# Mutating a nanobody against a Flavobacteriales plasmid stabilization protein

The target was a plasmid stabilization protein from Flavobacteriales. The site combined a strand near its N-terminus with the neighbouring helices.

Target sequence: MKREVVITPRAKMEVEEIFNYLETKWNNEVKRKFSNKINSTIQLIVENPELFPISSINKKIRKVVISKQTSLFYHYNIKHIVIVSVFDTRQNPNKLKDLK

Starting nanobody: DVQLVESGGGLVQPGGSLRLSCAASGFTFSDYAMGWFRQAPGKEREFIGAIFPSGGFPFYAVSEWGRFTISRDNSKNTLYLQMNSLRPEDTAVYYCAANRGVSITGKGSYDYWGQGTLVTVSS

A model of the two together, with the target as the first chain:
């Protein structure tokens, strides 16, 4: 049985902020390309949740770089892939210490 | 009283295209993530994809993605599914659903469901 994908309220808000930024400062084509990258990344995680390295800040949370400016953070269990954050990792990495 | 009404289903030949619509009423459409599911004869209802309330992020199930495109128009309270390069295995009843929860792919997180529209892919 495939794991369900859960997107936390924090991750949902962060993704919507990124897409609003891309639409406002760039265009729909840039937004579409970023959407495709997130989708393909999540598909890789669903197929193999251990594919990406454990983050240095939280031993349960794994990190995948999805673009030069943006990384996706997740954990998983037997039933769920939980996307806990999507943001620019060049910001303060201590923000990850509050992830659940 | 909440209603989700799918339309646009029908008979289409393999390789063809079809656009499904889902008209929503009775709730604040823009507050909900919207999803598409399908159920082939004798199978469980399976997740196809969903789109965030703002319309900015469509998310698709693993499999042959690139053929289906989800979009929404919040000014018309309408959800869409564009299906291209259709195959006989795409034959199913297609359902739209509304979700305020956190699980995007789990059918148990969807609060409201349409009655479905039949898509048949056959020569």
């Amino acid at each position: 049985m495939k794991r369900e994908v859960v997107i936390t309220p924090r991750a949902k808000m962060e993704v919507e902020e990124i897409f609003n930024y891309l639409e406002t400062k760039w265009n729909n084509e840039v937004k579409r390309k970023f959407s495709n990258k997130i989708n393909s990344t999540i598909q890789l995680i669903v197929e193999n949740p251990e594919l990406f390295p454990i983050s240095s800040i939280n031993k349960k949370i794994r990190k995948v770089v999805i673009s030069k400016q943006t990384s996706l953070f997740y954990h998983y269990n037997i039933k769920h892939i939980v996307i806990v954050s999507v943001f620019d990792t060049r910001q303060n990495p201590n923000k990850l210490k509050d992830l659940k | 009283d909440v209603q989700l009404v799918e339309s646009g289903g029908g008979l289409v030949q393999p390789g063809g295209s079809l656009r499904l619509s889902c008209a929503a009423s009775g709730f604040t459409f823009s507050d909900y993530a919207m999803g598409w599911f399908r159920q082939a004869p004798g199978k469980e209802r399976e997740f196809i994809g969903a789109i965030f309330p703002s319309g900015g992020f469509p998310f698709y199930a693993v499999s042959e993605w690139g053929r289906f495109t989800i979009s929404r128009d919040n000014s018309k309270n309408t959800l869409y599914l564009q299906m291209n390069s259709l195959r006989p295995e795409d034959t199913a009843v297609y359902y739209c659903a509304a979700n305020r929860g956190v699980s995007i792919t789990g059918k148990g997180s969807y609060d409201y469901w349409g009655q479905g529209t039949l898509v048949t892919v056959s020569s």

Numbering runs sequentially along each chain, not by an antibody scheme. Initially, the nanobody's CDR3 paired backbone to backbone with target Val5 and Ile7, while CDR2 and nearby framework covered the helices. All structures and effects on binding were computational predictions, not measurements.

## 1. P53Q

P53Q scored about level with the starting design, which remained the running best. In CDR2, Pro53 had rested against target Lys12, and glutamine hydrogen-bonded to that lysine instead, apparently an even trade.

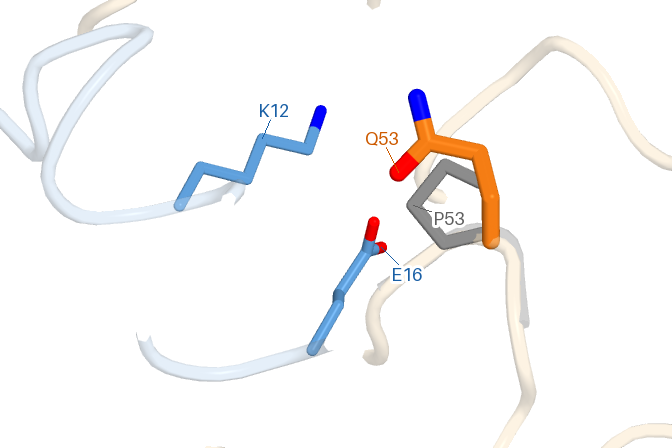
P53Q near target Lys12 and Glu16, with the old side chain gray, the new one orange and target residues blue. In every panel, a dashed line is a polar contact in that particular model; some don't hold up in repeat predictions, and the text doesn't count them.

## 2. F52M

F52M made no real difference to the score and was dropped. The CDR2 ring had touched target Ile7, Lys12, Val15 and Glu16. Methionine kept only Lys12 and Glu16, suggesting that the other contacts were dispensable here.

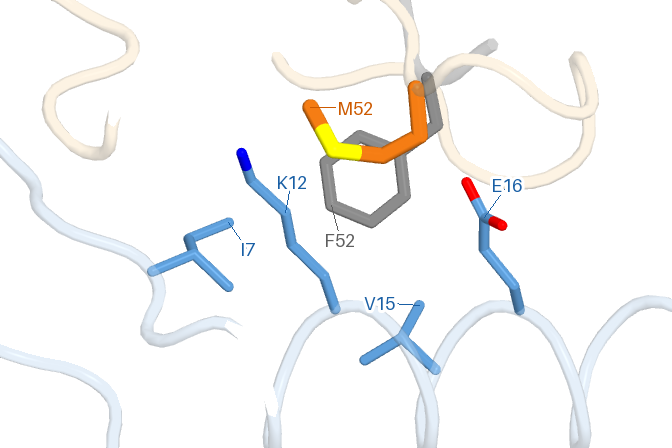
F52M beside target Ile7, Lys12, Val15 and Glu16.

## 3. I104R

I104R was far inferior by the score. Ile104 in CDR3 had paired with the backbone of target Val5 and packed against Ile7, but the mutant could not be placed reliably. A long, charged side chain probably suited this hydrophobic spot poorly.

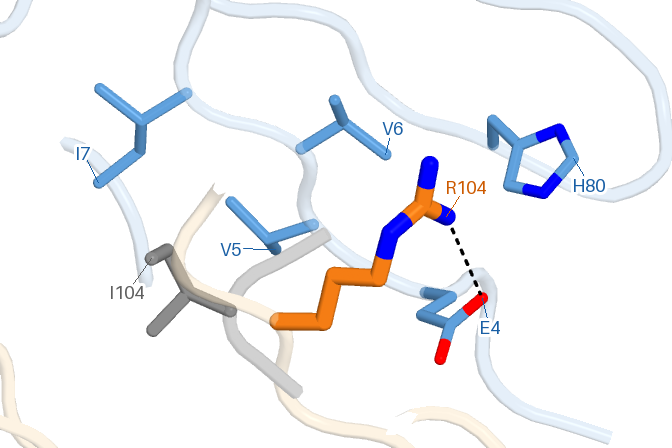
I104R with target Glu4, Val5, Val6, Ile7 and His80.

## 4. S103N

S103N was superior by the score and became the running best. Asparagine preserved this CDR3 position's hydrogen bond to target Glu4 and added packing against Val6. Its extra reach may have let it cover more of the strand.

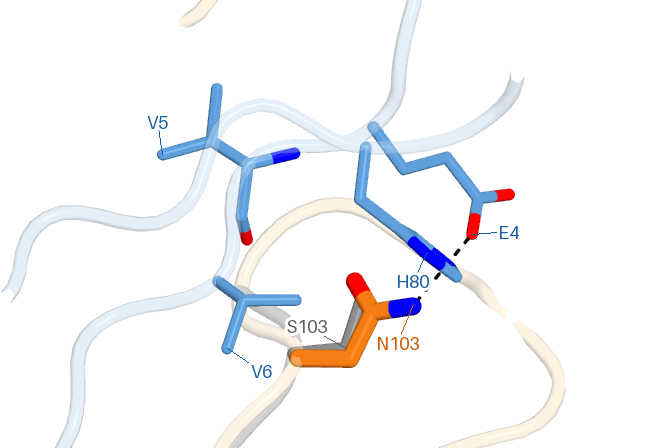
S103N alongside target Glu4, Val5, Val6 and His80.

## 5. F57M

By the score, F57M was far inferior to the new running best. Methionine in CDR2 still met target Val15, Phe19 and Ile38, and framework Trp65 gained target Ser40. However, backbone hydrogen bonds from binder Ser54 to target Glu16 and binder Ile104 to target Val5 disappeared. The rigid ring may have helped seat both loops.

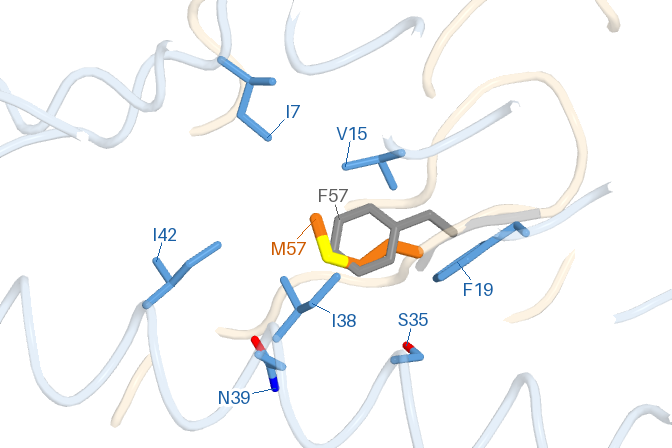
F57M among target residues including Val15, Phe19 and Ile38.

## 6. P58Y

P58Y proved inferior by the score. This CDR2 residue's backbone hydrogen bond moved from target Asn39 to Ser35, against which tyrosine also packed. Despite added packing elsewhere, binder Ser54 lost its backbone bond to target Glu16. Proline plausibly held the loop in a more suitable shape.

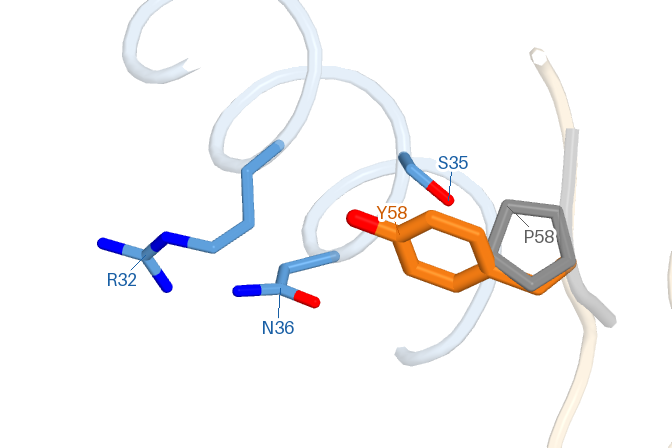
P58Y near target Arg32, Ser35 and Asn36.

## 7. V102A

V102A, superior by the score, joined S103N in the running best. Alanine gave up valine's packing against target Val6 and Pro9 but kept the CDR3 backbone pairing with Ile7, while framework Tyr60 gained a backbone hydrogen bond to target Gln43. Less bulk perhaps let the nanobody settle more comfortably.

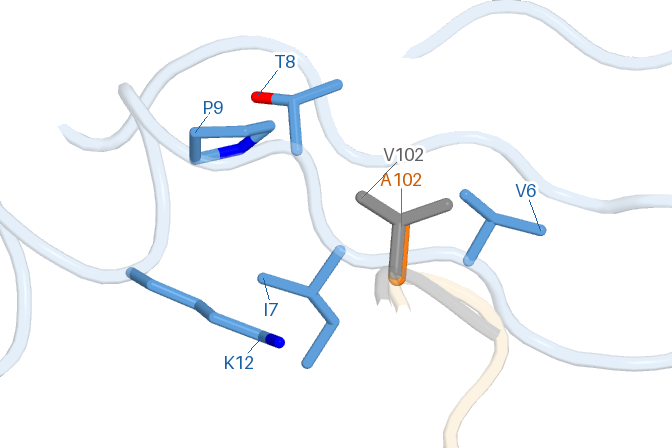
V102A beside target Val6, Ile7, Thr8, Pro9 and Lys12.

## 8. A33I

A33I was superior by the score and was carried forward too. Ala33 in CDR1 had made no consistent contact, whereas isoleucine reached target Lys12, as binder Pro53 now did. Covering the lysine's aliphatic stem may explain the gain.

Binder Ser54 also switched its hydrogen bond from target Glu16 to Asn20, while packing against Glu16. Backbone bonds from binder Tyr60 to target Gln43 and binder Gly101 to target Lys12 were lost.

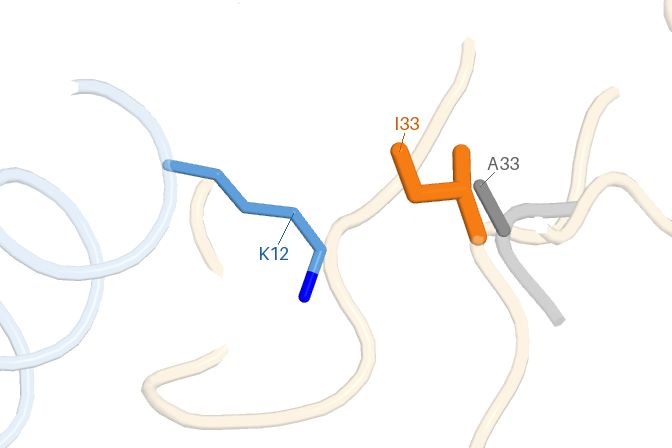
A33I next to target Lys12.

## 9. S54Y

S54Y left the score essentially unchanged and was not kept. Tyrosine in CDR2 still lay against target Glu16 and made a backbone hydrogen bond to it, but both this position and Gly55 lost their bonds to target Asn20. New helix contacts from binder Phe57 and Pro58 may have compensated.

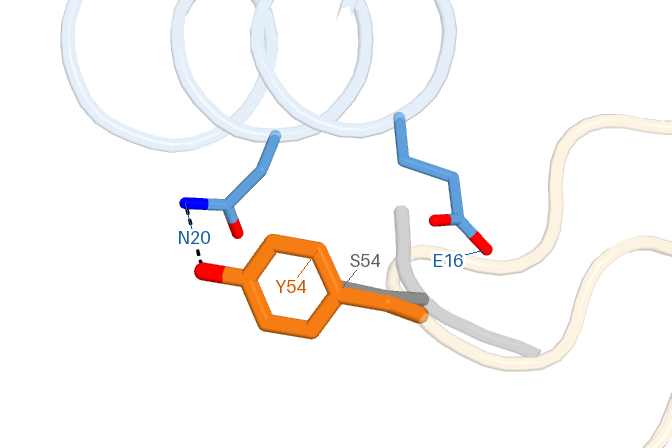
S54Y with target Glu16 and Asn20.

## 10. I104G

I104G came out far inferior by the score, with no dependable binding arrangement. Glycine could in principle still pair with the backbone of target Val5, so the likely causes were lost packing against Ile7 and a floppier CDR3.

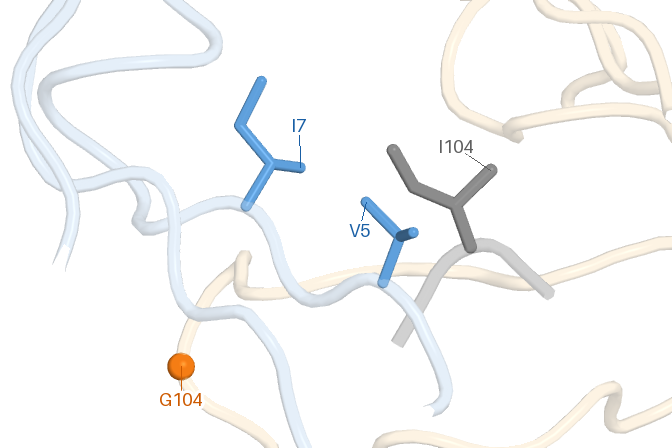
I104G laid onto the earlier design's pose, with target Val5 and Ile7.

## 11. I104D

The I104D mutant was far inferior by the score, and its placement was uncertain. Aspartate would put a charge where isoleucine had met target Val5 and Ile7. Together with arginine and glycine, it pointed to a need for hydrophobic bulk.

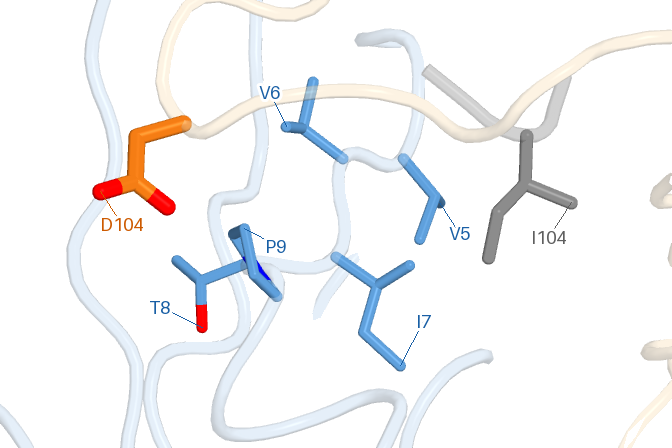
I104D superimposed on the earlier design's pose, with target Val5 through Pro9.

## 12. F57Y

F57Y was inferior by the score. Tyrosine retained the ring's contacts with target Val15, Phe19, Ser35 and Ile38, adding packing and a hydrogen bond at Asn39. However, binder Ser54 and Gly55 lost their bonds to target Asn20, with Ser54 bonding to target Glu16 instead. Accommodating the hydroxyl may have displaced CDR2.

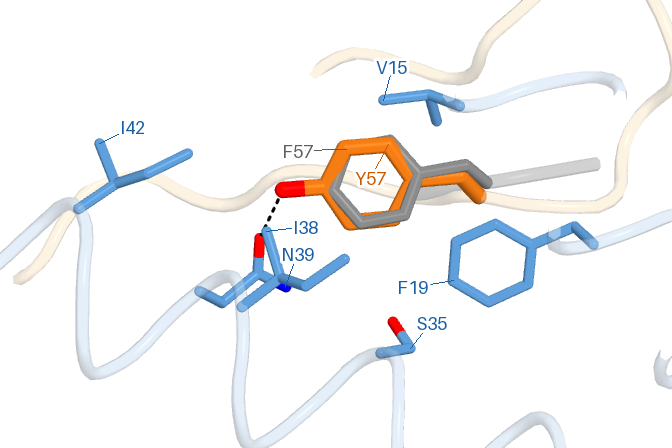
F57Y among target Val15, Phe19, Ser35, Ile38, Asn39 and Ile42.

## 13. A102G

A102G roughly tied with the running best, so alanine stayed. Both residues paired with the backbone of target Ile7, suggesting that this CDR3 position worked mainly through its main chain.

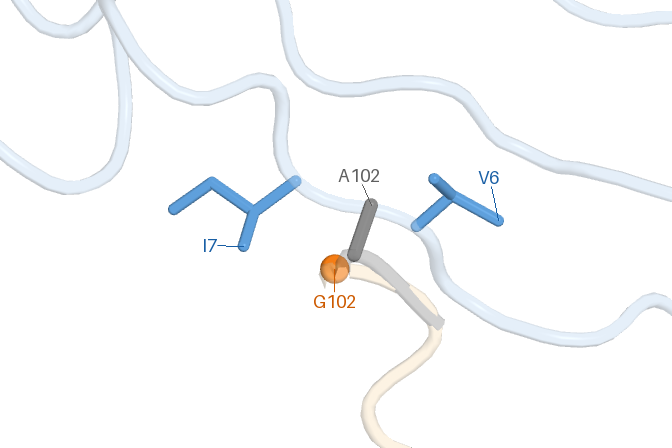
A102G beside target Val6 and Ile7.

## 14. N103S

The reversion N103S scored about the same, and asparagine was retained. Serine kept the hydrogen bond to target Glu4 but lost the Val6 packing. Asparagine's earlier advantage was thus not evident with Ile33 and Ala102 in the binder, and the contacts did not explain why.

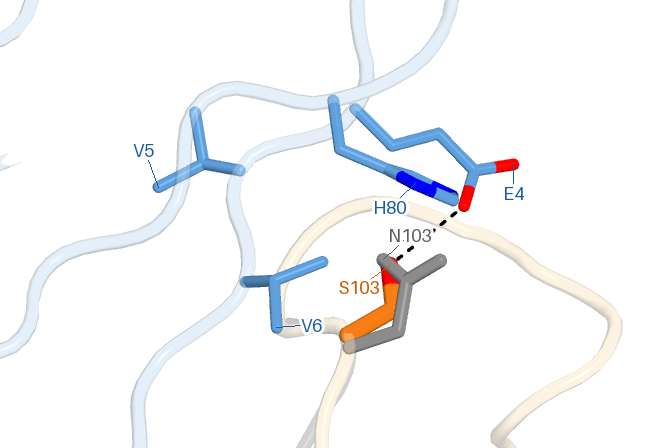
N103S alongside target Glu4, Val5, Val6 and His80.

## 15. G106P

By the score, G106P was far inferior. Gly106 in CDR3 had only grazed target Glu4. Proline packed against it, and binder Ala102 reached target Pro9, but binder Ala102, Asn103 and Ile104 lost their hydrogen bonds to target Ile7, Glu4 and Val5, respectively. Proline's restricted backbone probably pulled the loop out of its strand pairing.

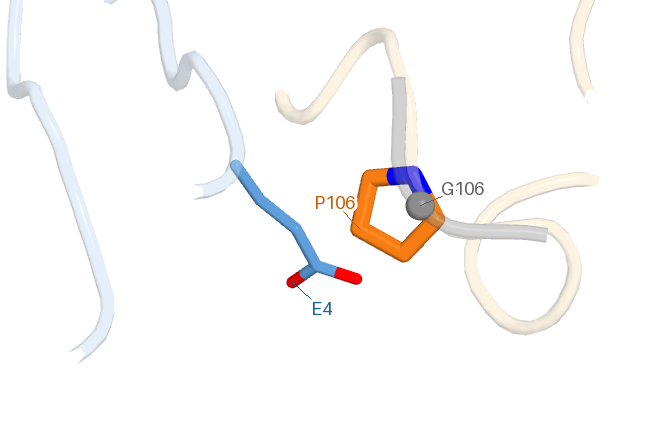
G106P next to target Glu4.

## 16. T105Y

T105Y was far inferior by the score. Thr105 in CDR3 had packed against target Val5 and hydrogen-bonded to its backbone, whereas the mutant yielded no trustworthy complex. Tyrosine was presumably too large, with its hydroxyl too distant to replace threonine's.

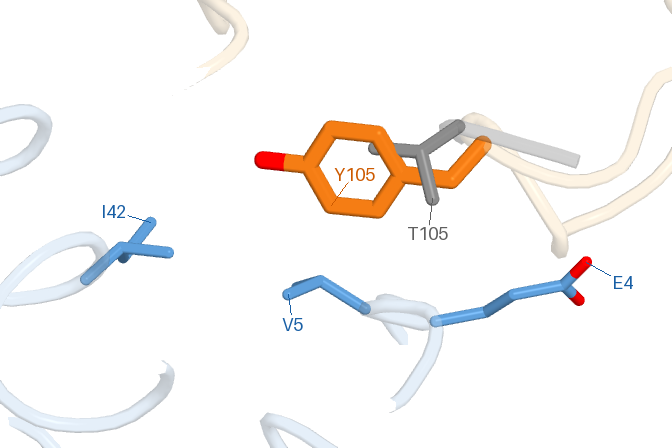
T105Y near target Glu4, Val5 and Ile42.

## 17. S54N

S54N was on a par with the running best and was set aside. Like tyrosine, asparagine packed against target Glu16 and made a backbone hydrogen bond to it, while the CDR2 bonds to target Asn20 disappeared. Binder Pro58 gained target Phe19, so the Asn20 bonds again looked replaceable.

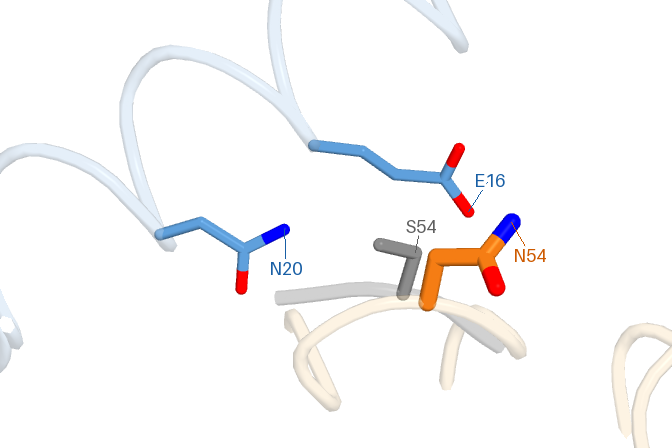
S54N with target Glu16 and Asn20.

## 18. F57L

F57L proved far inferior by the score. Leucine touched target Val15, Phe19 and Ser35 but no longer Ile38. Binder Ile33 lost target Lys12 and binder Gly55 its bond to target Asn20, although framework Tyr60 regained its bond to target Gln43. As with methionine, hydrophobicity alone seemed unable to replace the ring.

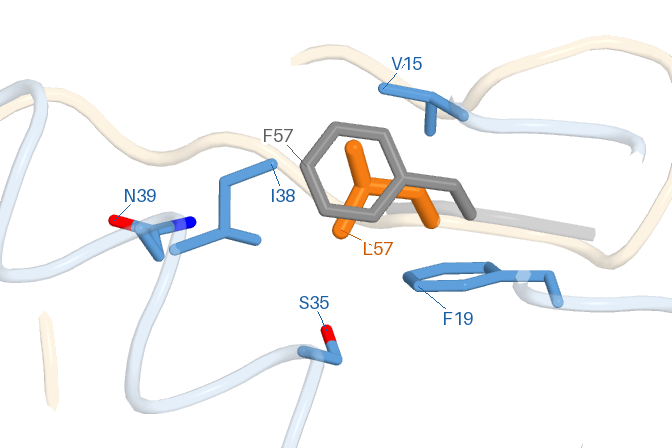
F57L among target Val15, Phe19, Ser35, Ile38 and Asn39.

## The final design and what the target wants

The overall best carried A33I, V102A and S103N. It was far superior to the start by the score, with a confidently predicted interface.

Final nanobody: DVQLVESGGGLVQPGGSLRLSCAASGFTFSDYIMGWFRQAPGKEREFIGAIFPSGGFPFYAVSEWGRFTISRDNSKNTLYLQMNSLRPEDTAVYYCAANRGANITGKGSYDYWGQGTLVTVSS

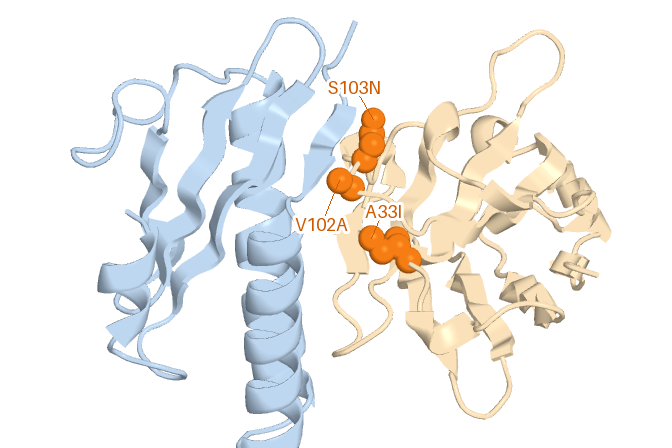
The final complex, with the target pale blue, the binder pale orange and side chains that differ from the start as orange spheres.

Along the target's strand, the predictions favored a CDR3 paired with Val5 and Ile7. In the binder, that meant a small residue at 102, hydrophobic Ile104, compact Thr105 and flexible Gly106. Either asparagine or serine at 103 supplied the hydrogen bond to target Glu4.

On the helices, they favored phenylalanine at binder position 57, proline at 58, and isoleucine at 33 against target Lys12. Binder positions 52, 53 and 54 tolerated the substitutions tried. Its Phe59, Tyr60, Val62 and Trp65 also made contact but were never varied.

The predictions argued against charge or glycine at 104, tyrosine at 58 or 105, proline at 106, and removing or hydroxylating the ring at 57. A new local contact was often a poor bargain when hydrogen bonds elsewhere gave way, particularly along the strand.